# Reshaping an antibody against an XRE-family regulator

The starting design is an antibody Fv set against a transcriptional regulator with an XRE-family helix-turn-helix domain, from Pseudomonadota.

Target sequence: MPTKTHVRTYLPATQEALELMGLEIAAARKARKWSETTLAERAGISRSSVQRIERGSPKAEVGMVFELASLLGIPLFGDDRRARLASSREKAPLLPQRIRTSKPKVSDEF

Starting design: VH: QVQLVQSGAEVKKPGASVKVSCKASGYTFTFAIMHWVRQAPGQGLEWMGEIFLIYGTINYNEKFNTRVTMTRDTSTSTVYMELSSLRSEDTAVYYCVLVQYSESDDSLEYWGQGTTVTVSS VL: DIQLTQSPSFLSASVGDRVTITCSASTSLRILEWYQQKPGKAPKLLIYTISNLESGVPSRFSGSGSGTEFTLTISSLQPEDFATYYCHQLQTIPWTFGQGTKLEIK

Predicted complex (target, then binder):
């Protein structure tokens, strides 16, 4: 009984983001005079994984993509990433732990 | 085609700061990293840090991280390196070095003429 | 940090001699460069990626090596070759340089 791999179709914006990230990784690597092999060794991944990422493959592990960008000095999520992360963490755990008769203190000052 | 022109020589007292400029003429906006390298008299070469010009991302050599500040002005194609709390051992020639991507897979490398900084009491 | 150690630190030679300078790295390198520096001038790139001759550099210069051991060779020394030579790694930051080899006329 043959098995078939599903071929995923992504939105044009997703395809563009993958291609752009791959192109920027390749350009940043070359601006450092690094080979694909040098970048792979720095990241602890295979050379074929670097090649796949630089070609914009949607099958690349996102952790590997982010690691390459970080090693090369490519800012992920812009230059305010740390501030945005802190804000996002602050909002996530605001669920009350028990029910009270008084109105909860609202962190609506956001 | 690119030329890096650095600011002129500086004489400073210990404890002062110095700000060296490096202007890239003929620079085409592209993926490029500006590095700063210094050379004390009679000594070898020492890397101080880098700034990725398109992103503004900076990496400092840990030896200098608290004393060195790098900035860029994209409108004038100029990069600055400021070294604070100067000591006599900071007496050196300071070079900017541009490494830039080209489409031919070759990297292009350019050196400024050097800026002599003398720290004396 | 990757340490680069050059040998010798000083070298005295005559015009026409074959000269070899070595660079030993504390870890395996795939990319290494050689620079020439004359007094009062910025370093000039001679060899990139271990063995590739930079444009405009005379063919008497050559680079070789792999792993942790690298060489710069000048096949027939000319008067303009008396300078200080540095090996340089840019595989990781911080960039590191050899301590230099001063090549003097005998």
């Amino acid at each position: 009984m043959p098995t078939k791999t599903h071929v995923r179709t992504y939105l044009p914006a997703t395809q563009e983001a993958l291609e752009l990230m791959g192109l920027e990784i390749a350009a940043a690597r070359k601006a450092r005079k690094w080979s694909e092999t040098t970048l792979a060794e720095r990241a602890g991944i295979s050379r074929s994984s670097v090649q796949r990422i630089e070609r914009g493959s949607p099958k690349a592990e996102v952790g590997m993509v982010f690691e390459l960008a970080s090693l090369l000095g490519i800012p992920l999520f812009g230059d305010d990433r740390r501030a945005r992360l802190a804000s996002s963490r602050e909002k996530a755990p605001l669920l009350p732990q028990r029910i009270r008769t008084s109105k909860p203190k609202v962190s609506d000052e956001f | 085609q690119v030329q890096l022109v650095q600011s002129g020589a500086e004489v400073k007292k210990p404890g002062a700061s110095v700000k060296v400029s490096c202007k890239a003429s003929g620079y085409t906006f592209t993926f490029a990293i500006m590095h700063w390298v210094r050379q004390a008299p009679g000594q070898g070469l020492e890397w101080m840090g880098e700034i990725f010009l398109i992103y503004g991302t900076i990496n400092y050599n840990e030896k200098f991280n608290t004393r060195v500040t790098m900035t860029r002005d994209t409108s004038t194609s100029t990069v600055y390196m400021e070294l604070s709390s100067l000591r006599s051992e900071d007496t050196a020639v300071y070079y900017c070095v541009l490494v830039q991507y080209s489409e031919s897979d070759d990297s292009l490398e350019y050196w400024g003429q050097g800026t002599t900084v003398t720290v004396s009491s | 940090d990757i340490q680069l150690t050059q040998s010798p630190s000083f070298l005295s030679a005559s015009v026409g001699d074959r000269v070899t300078i070595t660079c030993s790295a504390s870890t395996s390198l795939r990319i290494l460069e050689w620079y020439q520096q004359k007094p009062g001038k910025a370093p000039k790139l001679l060899i990139y990626t271990i063995s590739n001759l930079e444009s405009g550099v005379p063919s008497r210069f050559s680079g070789s090596g792999s792993g942790t051991e690298f060489t710069l060779t000048i096949s027939s020394l000319q008067p303009e070759d008396f300078a200080t030579y540095y090996c340089h790694q840019l595989q990781t930051i911080p960039w590191t340089f050899g301590q230099g080899t001063k090549l003097e006329i005998k």

The prefixes H: and L: mark the antibody's heavy and light chains, each numbered sequentially. Unprefixed residues belong to the target.

The heavy chain lies along the target helix from Glu24 to Arg32 and reaches the loop from Gly73 to Pro75. The light chain covers Trp34, Thr37, Thr38, Glu41 and Arg42, and both chains meet Lys33.

All structures and outcomes here are computer predictions, based on how a model rates the interface, and none is measured. Each round is compared with the baseline, the best design so far.

## H:Phe31Ser + H:Tyr55Leu

Q: H:Phe31 rests on Glu24 and Ala27, while H:Tyr55 hydrogen-bonds to Glu24 and lies against Ile74 and Pro75. How do serine and leucine fare?

A: The pair scores far below the baseline, with no reliable placement on the target. Losing two rings probably strips this edge of packing, though their shares cannot be separated.

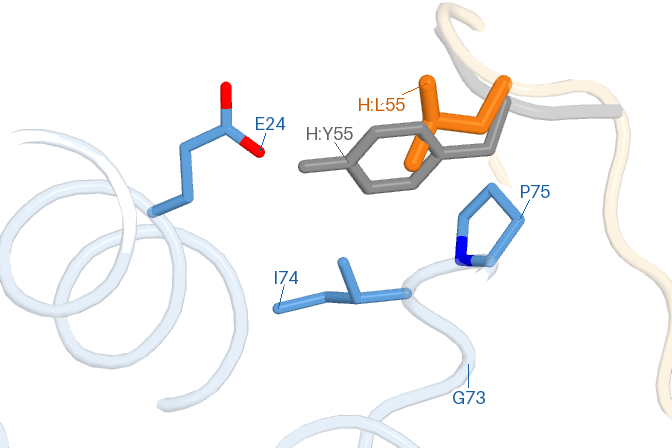
H:Tyr55Leu is overlaid on the baseline pose near Glu24, Ile74 and Pro75, with the old side chain gray, the new orange and target residues blue. Dashes in these pictures mark polar contacts in a single prediction; some don't hold up in repeat predictions, and the text doesn't count them.

## H:Tyr101Phe + L:Leu90Lys

Q: H:Tyr101 touches Lys30 and Ala31. L:Leu90 presses on Lys33, its backbone hydrogen-bonding to Trp34. What do phenylalanine and lysine do?

A: Together they are predicted to be strongly deleterious, leaving the binding position uncertain. The new lysine may repel Lys33, but the missing hydroxyl could also matter.

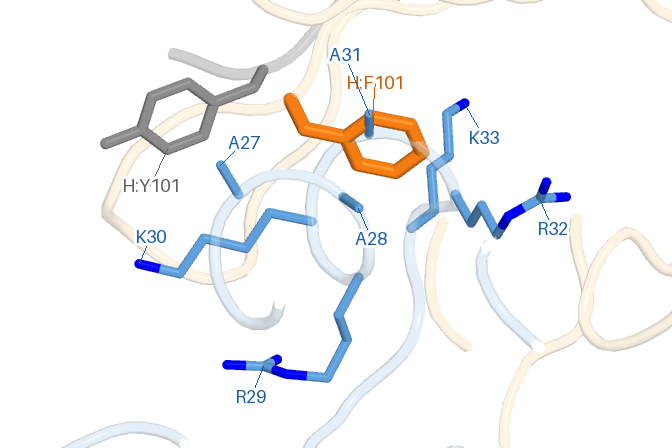
H:Tyr101Phe is overlaid near Lys30 and Ala31.

## H:Val99Pro + H:Tyr101Ile

Q: H:Val99 contacts Lys33, and H:Tyr101 covers Lys30 and Ala31. What happens with proline and isoleucine?

A: The variant ranks far lower and has no dependable pose. Two changes to backbone flexibility so close together may distort heavy CDR3.

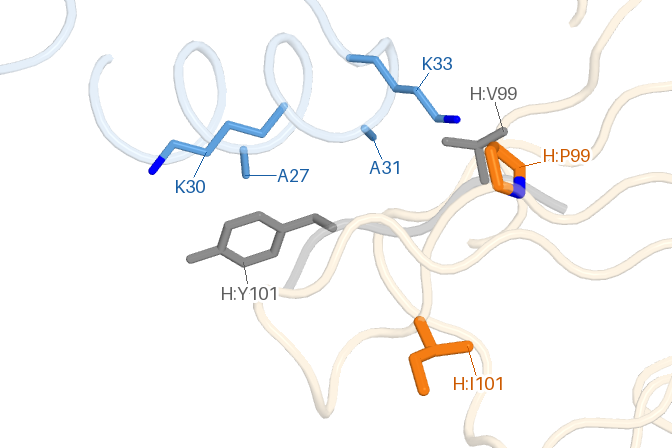
H:Val99Pro + H:Tyr101Ile is overlaid near Lys30, Ala31 and Lys33.

## H:Gln100Pro

Q: H:Gln100 makes no lasting contact with the target. How does proline fare there?

A: It scores far below the baseline, and the model cannot settle on a complex. Proline probably bends the loop that positions neighboring contact residues.

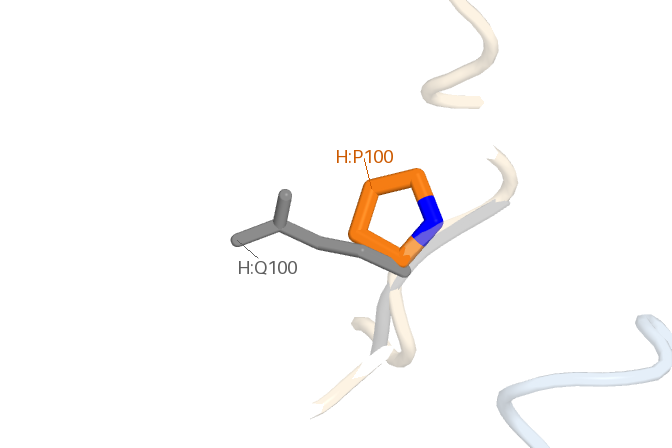
H:Gln100Pro is overlaid with no target residue nearby.

## H:Tyr55Ser

Q: H:Tyr55 links Glu24 to Ile74 and Pro75. What does serine alone do?

A: The swap is predicted to be severely deleterious, with no trustworthy pose. Serine keeps a hydroxyl but presumably lacks both the reach to Glu24 and the surface to cover the loop.

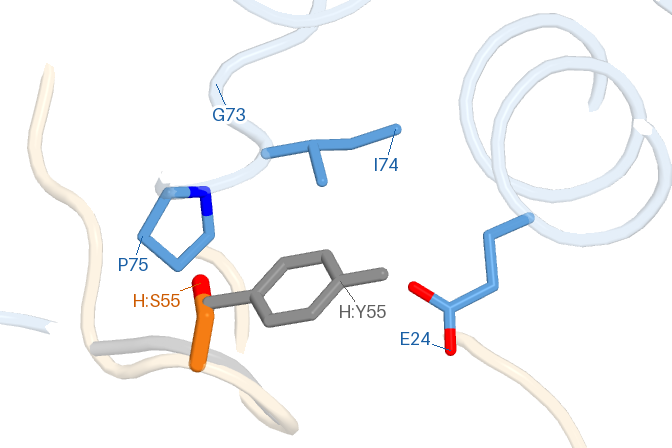
H:Tyr55Ser is overlaid near Glu24, Ile74 and Pro75.

## H:Tyr55Leu + H:Asp105Arg

Q: H:Tyr55 contacts Glu24, Ile74 and Pro75, and H:Asp105 forms a salt bridge with Lys30. How do leucine and arginine compare?

A: They rank much lower, and placement becomes uncertain. Leucine's side chain cannot hydrogen-bond, and arginine would face a like charge. Either could be responsible.

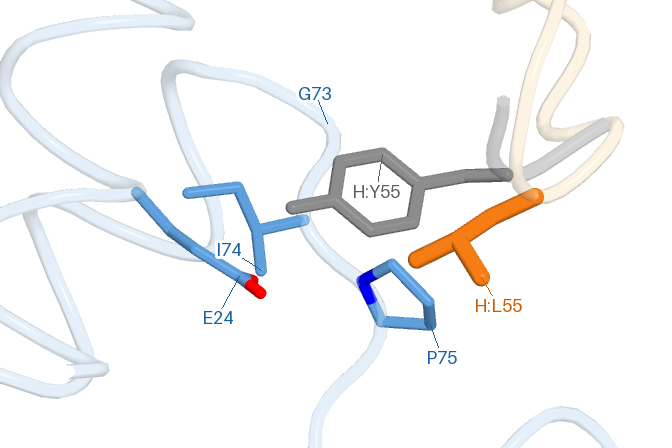
H:Tyr55Leu is overlaid near Glu24, Ile74 and Pro75.

## H:Ile33Pro + H:Tyr55Ser

Q: H:Ile33 sits against Ala31 and Arg32, while H:Tyr55 spans Glu24, Ile74 and Pro75. What follows with proline and serine?

A: The design scores far below the baseline, without a credible pose. The serine does this alone, so little can be learned about the proline.

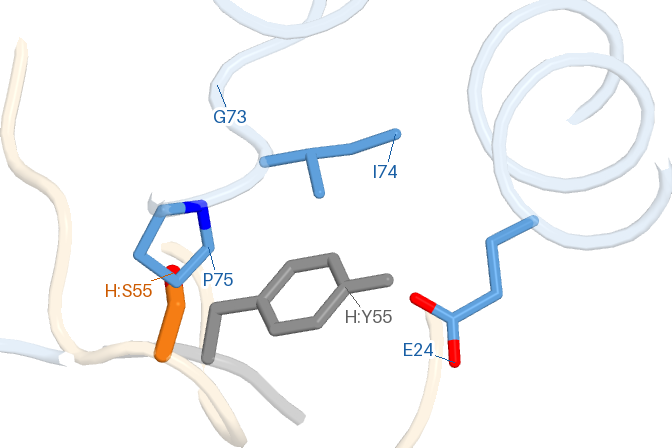
H:Tyr55Ser is overlaid beside Glu24 and the Gly73 to Pro75 loop.

## H:Ile33Tyr + L:Thr92Ser

Q: H:Ile33 touches Ala31 and Arg32, and L:Thr92 leans on Arg42. What do tyrosine and serine bring?

A: The pair is predicted to be beneficial and becomes the baseline. H:Tyr33 keeps the packing and adds hydrogen bonds to Arg32 and the Leu72 backbone. H:Phe52 gains contact with Ile74, while L:Ser92 only grazes Arg42. The new bonds are a plausible cause, though neither swap is tested alone.

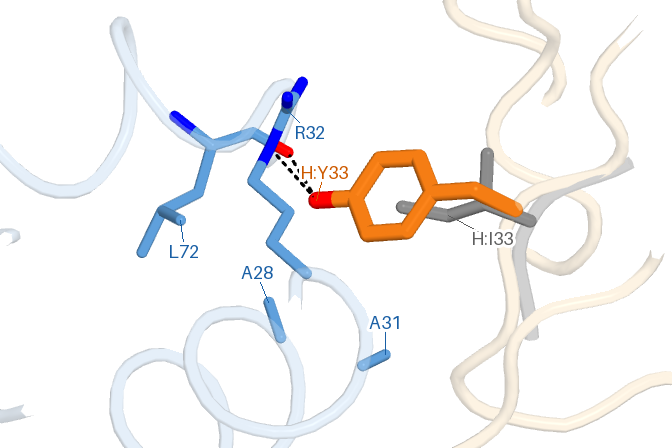
H:Ile33Tyr is shown with Ala31, Arg32 and Leu72.

## H:Tyr55Trp + H:Asp105Glu

Q: H:Tyr55 meets Glu24, Ile74 and Pro75, and H:Asp105 pairs with Lys30. How do tryptophan and glutamate perform?

A: They rank far lower, with no reliable pose. Aromatic character and charge are both preserved, so size or geometry probably matters at one or both sites.

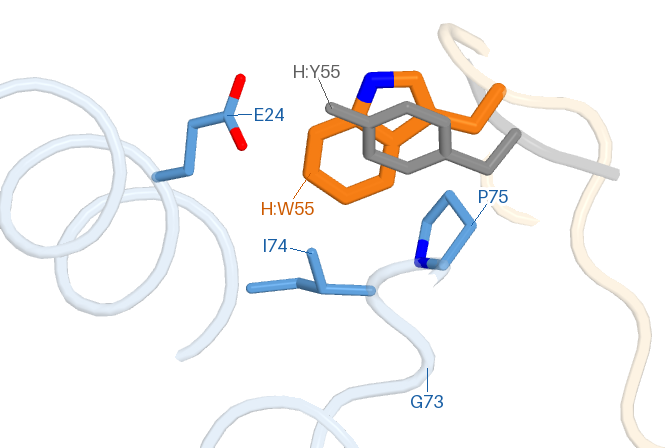
H:Tyr55Trp is shown with Glu24, Ile74 and Pro75.

## H:Phe52Trp + L:Arg30Gly

Q: H:Phe52 lies against Ala28, Leu72, Gly73 and Ile74. L:Arg30 touches Thr37 and salt-bridges to Glu41. What about tryptophan and glycine?

A: This combination scores far below the baseline and cannot be placed with confidence. Tryptophan may crowd its site, while glycine gives up a charge pair.

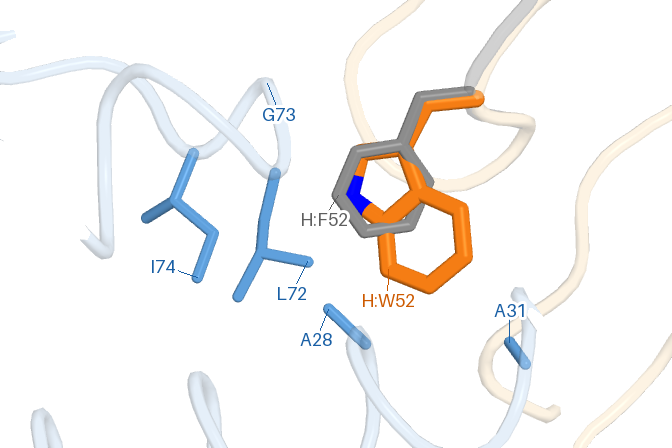
H:Phe52Trp is overlaid near Ala28, Leu72, Gly73 and Ile74.

## H:Tyr55Asn + H:Tyr101Gln

Q: H:Tyr55 contacts Glu24, Ile74 and Pro75, while H:Tyr101 now rests on Ala27 and Lys30. How do two amides fare?

A: They are predicted to be strongly deleterious, and no convincing pose emerges. Amides can hydrogen-bond but probably cannot replace the rings' reach and packing.

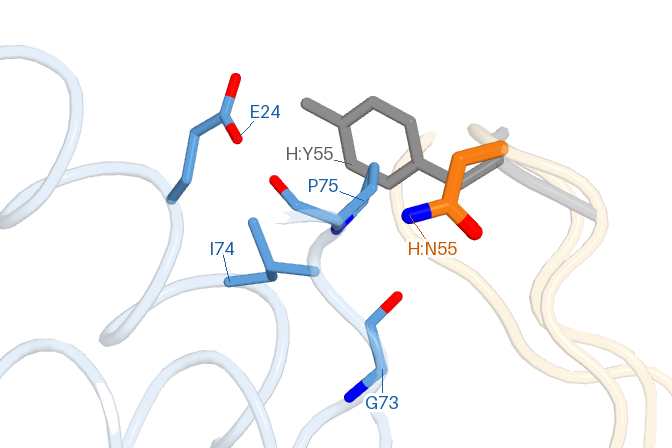
H:Tyr55Asn is overlaid near Glu24, Ile74 and Pro75.

## L:Gln91Asp

Q: L:Gln91 now only brushes Trp34, Thr38 and Arg42. What does aspartate do?

A: It ranks far lower. Its backbone hydrogen-bonds to Arg42, and L:Glu33 gains packing on Lys33. However, H:Phe52 loses Leu72, L:Arg30 loses Thr37, and L:Ile31 loses Thr38. A negative charge near Glu41 may unsettle the fit.

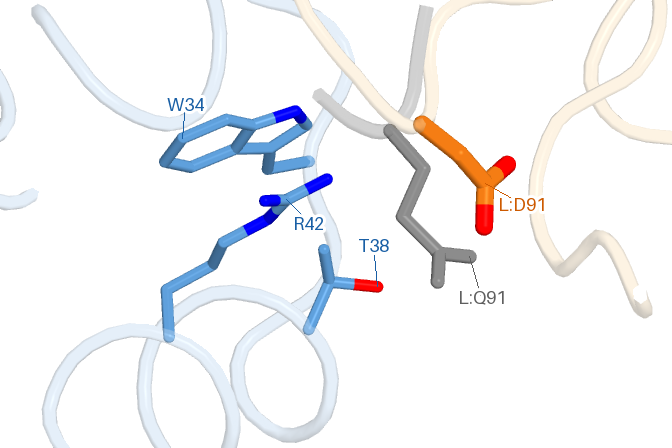
L:Gln91Asp is shown with Trp34, Thr38 and Arg42.

## H:Tyr33Ile + H:Thr57Val

Q: H:Tyr33 covers Ala31 and Arg32 and hydrogen-bonds to Arg32 and Leu72. H:Thr57 touches Gly73 and bonds to its backbone. What changes with isoleucine and valine?

A: The design scores below the baseline. H:Ile33 still contacts Ala31 and Arg32, H:Val57 shifts to Pro75, and H:Phe52 loses Leu72 and Ile74. Removing both hydroxyls removes their hydrogen bonds, the likely cost.

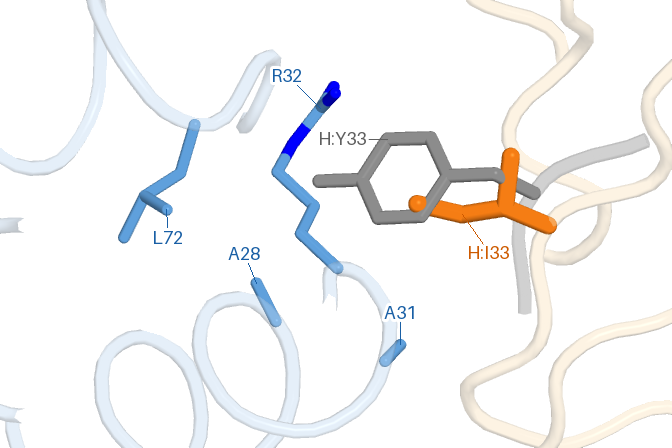
H:Tyr33Ile is shown with Ala31, Arg32 and Leu72.

## H:Phe52Leu + L:Gln91Tyr

Q: H:Phe52 contacts Ala28 and Leu72 through Ile74, while L:Gln91 skims Trp34, Thr38 and Arg42. How do leucine and tyrosine compare?

A: The pair ranks higher and is carried forward. L:Tyr91 lies against Thr38 and Arg42, hydrogen-bonding to Glu41 and, through its backbone, to Arg42. H:Leu52 keeps only Gly73, H:Tyr33 picks up Ala28, and L:Ile31 loses Trp34 and Thr38. The new tyrosine's contacts may outweigh the losses, but its contribution is not isolated.

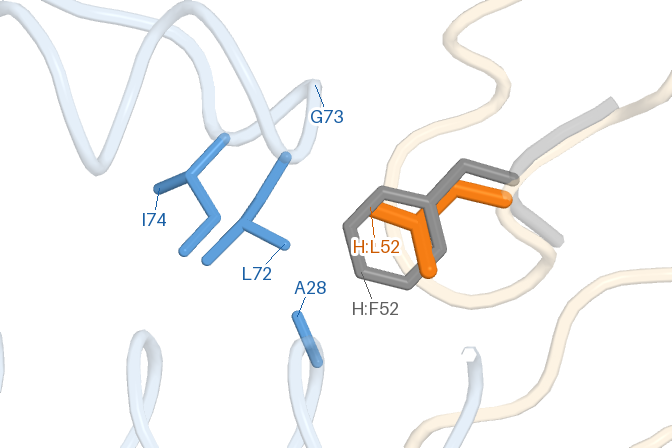
H:Phe52Leu is shown with Ala28, Leu72, Gly73 and Ile74.

## L:Pro94Glu

Q: L:Pro94 has no persistent target contact. What does glutamate do there?

A: It is predicted to be beneficial and joins the baseline. L:Glu94 makes no lasting contact either, but L:Ile93 now meets Arg32, and L:Tyr91 loses its backbone bond to Arg42. The contacts do not clearly explain the gain; the loop may relax without proline.

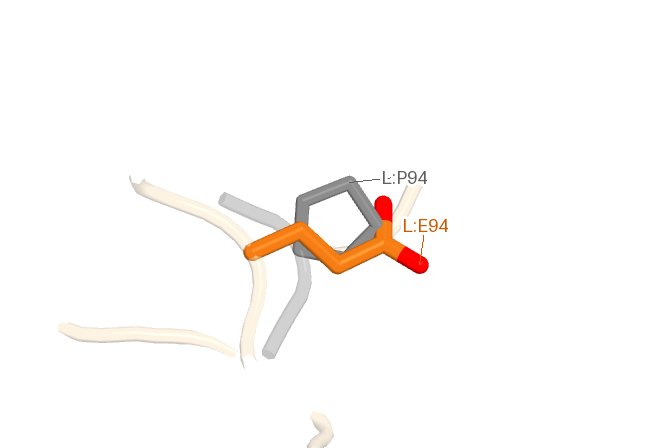
L:Pro94Glu is shown with no target residue nearby.

## H:Tyr33Ile + L:Tyr91Gln

Q: H:Tyr33 contacts Ala28, Ala31, Arg32 and Leu72, and L:Tyr91 contacts Thr38, Glu41 and Arg42. What if both revert?

A: The variant scores below the baseline. H:Ile33 keeps only its packing on Ala31 and Arg32, L:Gln91 makes a backbone bond to Arg42, and L:Ile31 regains Trp34. Together, the tyrosines' hydrogen bonds and broader packing appear to be worth more.

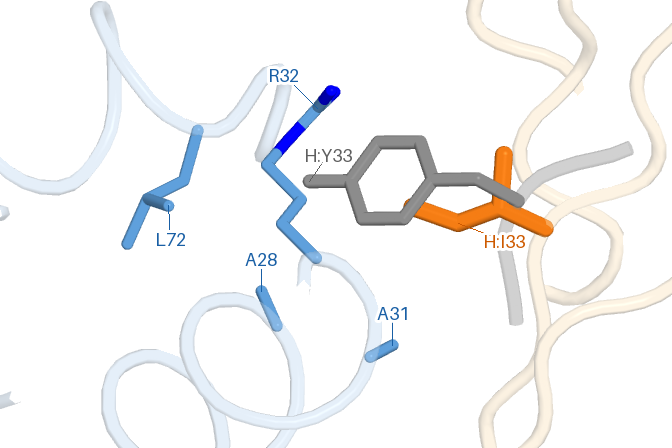
H:Tyr33Ile is shown with Ala28, Ala31, Arg32 and Leu72.

## H:Glu50Asn + H:Tyr101Asn

Q: H:Glu50 salt-bridges to Arg32, and H:Tyr101 rests on Ala27 and Lys30. How do two asparagines fare?

A: They rank lower. H:Asn101 keeps both contacts, but H:Asn50 hardly reaches Arg32, and H:Ser107 loses its bond to the Lys30 backbone and its packing on Lys33. The missing salt bridge, a shifted CDR3 or both could explain it.

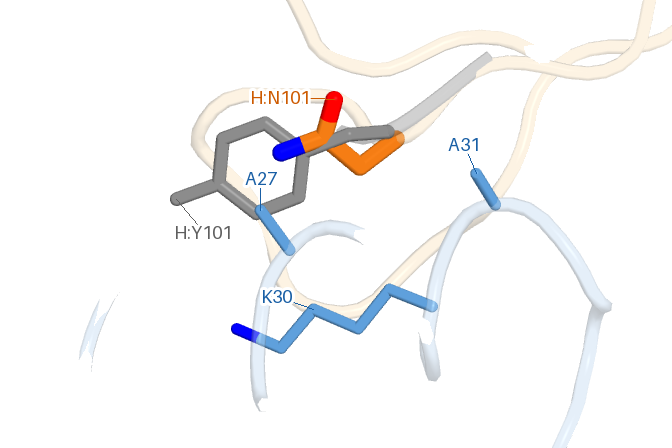
H:Tyr101Asn is shown with Ala27, Lys30 and Ala31.

## The resulting design

The best design carries H:Ile33Tyr + H:Phe52Leu + L:Gln91Tyr + L:Thr92Ser + L:Pro94Glu. It ranks far higher than the start, with a confidently predicted interface.

Final sequence: VH: QVQLVQSGAEVKKPGASVKVSCKASGYTFTFAYMHWVRQAPGQGLEWMGEILLIYGTINYNEKFNTRVTMTRDTSTSTVYMELSSLRSEDTAVYYCVLVQYSESDDSLEYWGQGTTVTVSS VL: DIQLTQSPSFLSASVGDRVTITCSASTSLRILEWYQQKPGKAPKLLIYTISNLESGVPSRFSGSGSGTEFTLTISSLQPEDFATYYCHQLYSIEWTFGQGTKLEIK

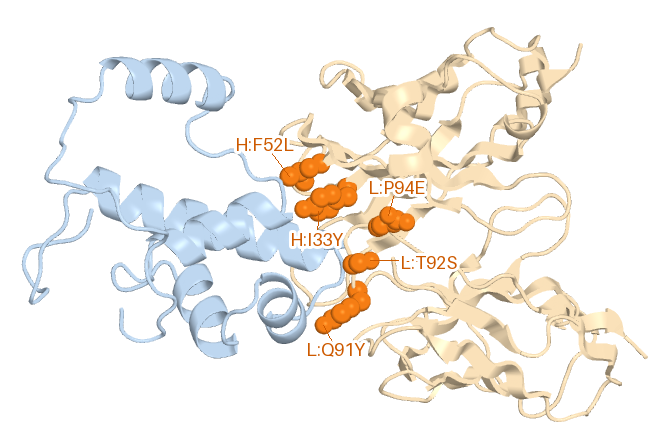
The final complex has the target pale blue, the binder pale orange and the changed side chains as orange spheres.

## What this target wants

The predictions favor tyrosines that both pack and hydrogen-bond: H:Tyr55 at Glu24, Ile74 and Pro75, H:Tyr33 at Arg32 and Leu72, and L:Tyr91 at Thr38, Glu41 and Arg42. No replacement tried preserves the baseline's standing at H:Tyr55, although only serine is tested alone.

The favored design also matches charges, with H:Asp105 at Lys30, H:Glu50 at Arg32, H:Glu109 and L:Glu33 at Lys33, and L:Arg30 at Glu41. H:Phe31, H:Val99, H:Tyr101 and L:Leu90 supply packing, and H:Thr57 offers a hydroxyl to the Gly73 backbone. Evidence for these comes from contacts and paired swaps, so it is less certain. Away from direct contact, glutamate is favored over L:Pro94.

The models argue against shrinking H:Tyr55, replacing H:Gln100 with proline or putting aspartate in place of L:Tyr91. More tentatively, they disfavor breaking salt bridges or setting positive charges beside Lys30 and Lys33.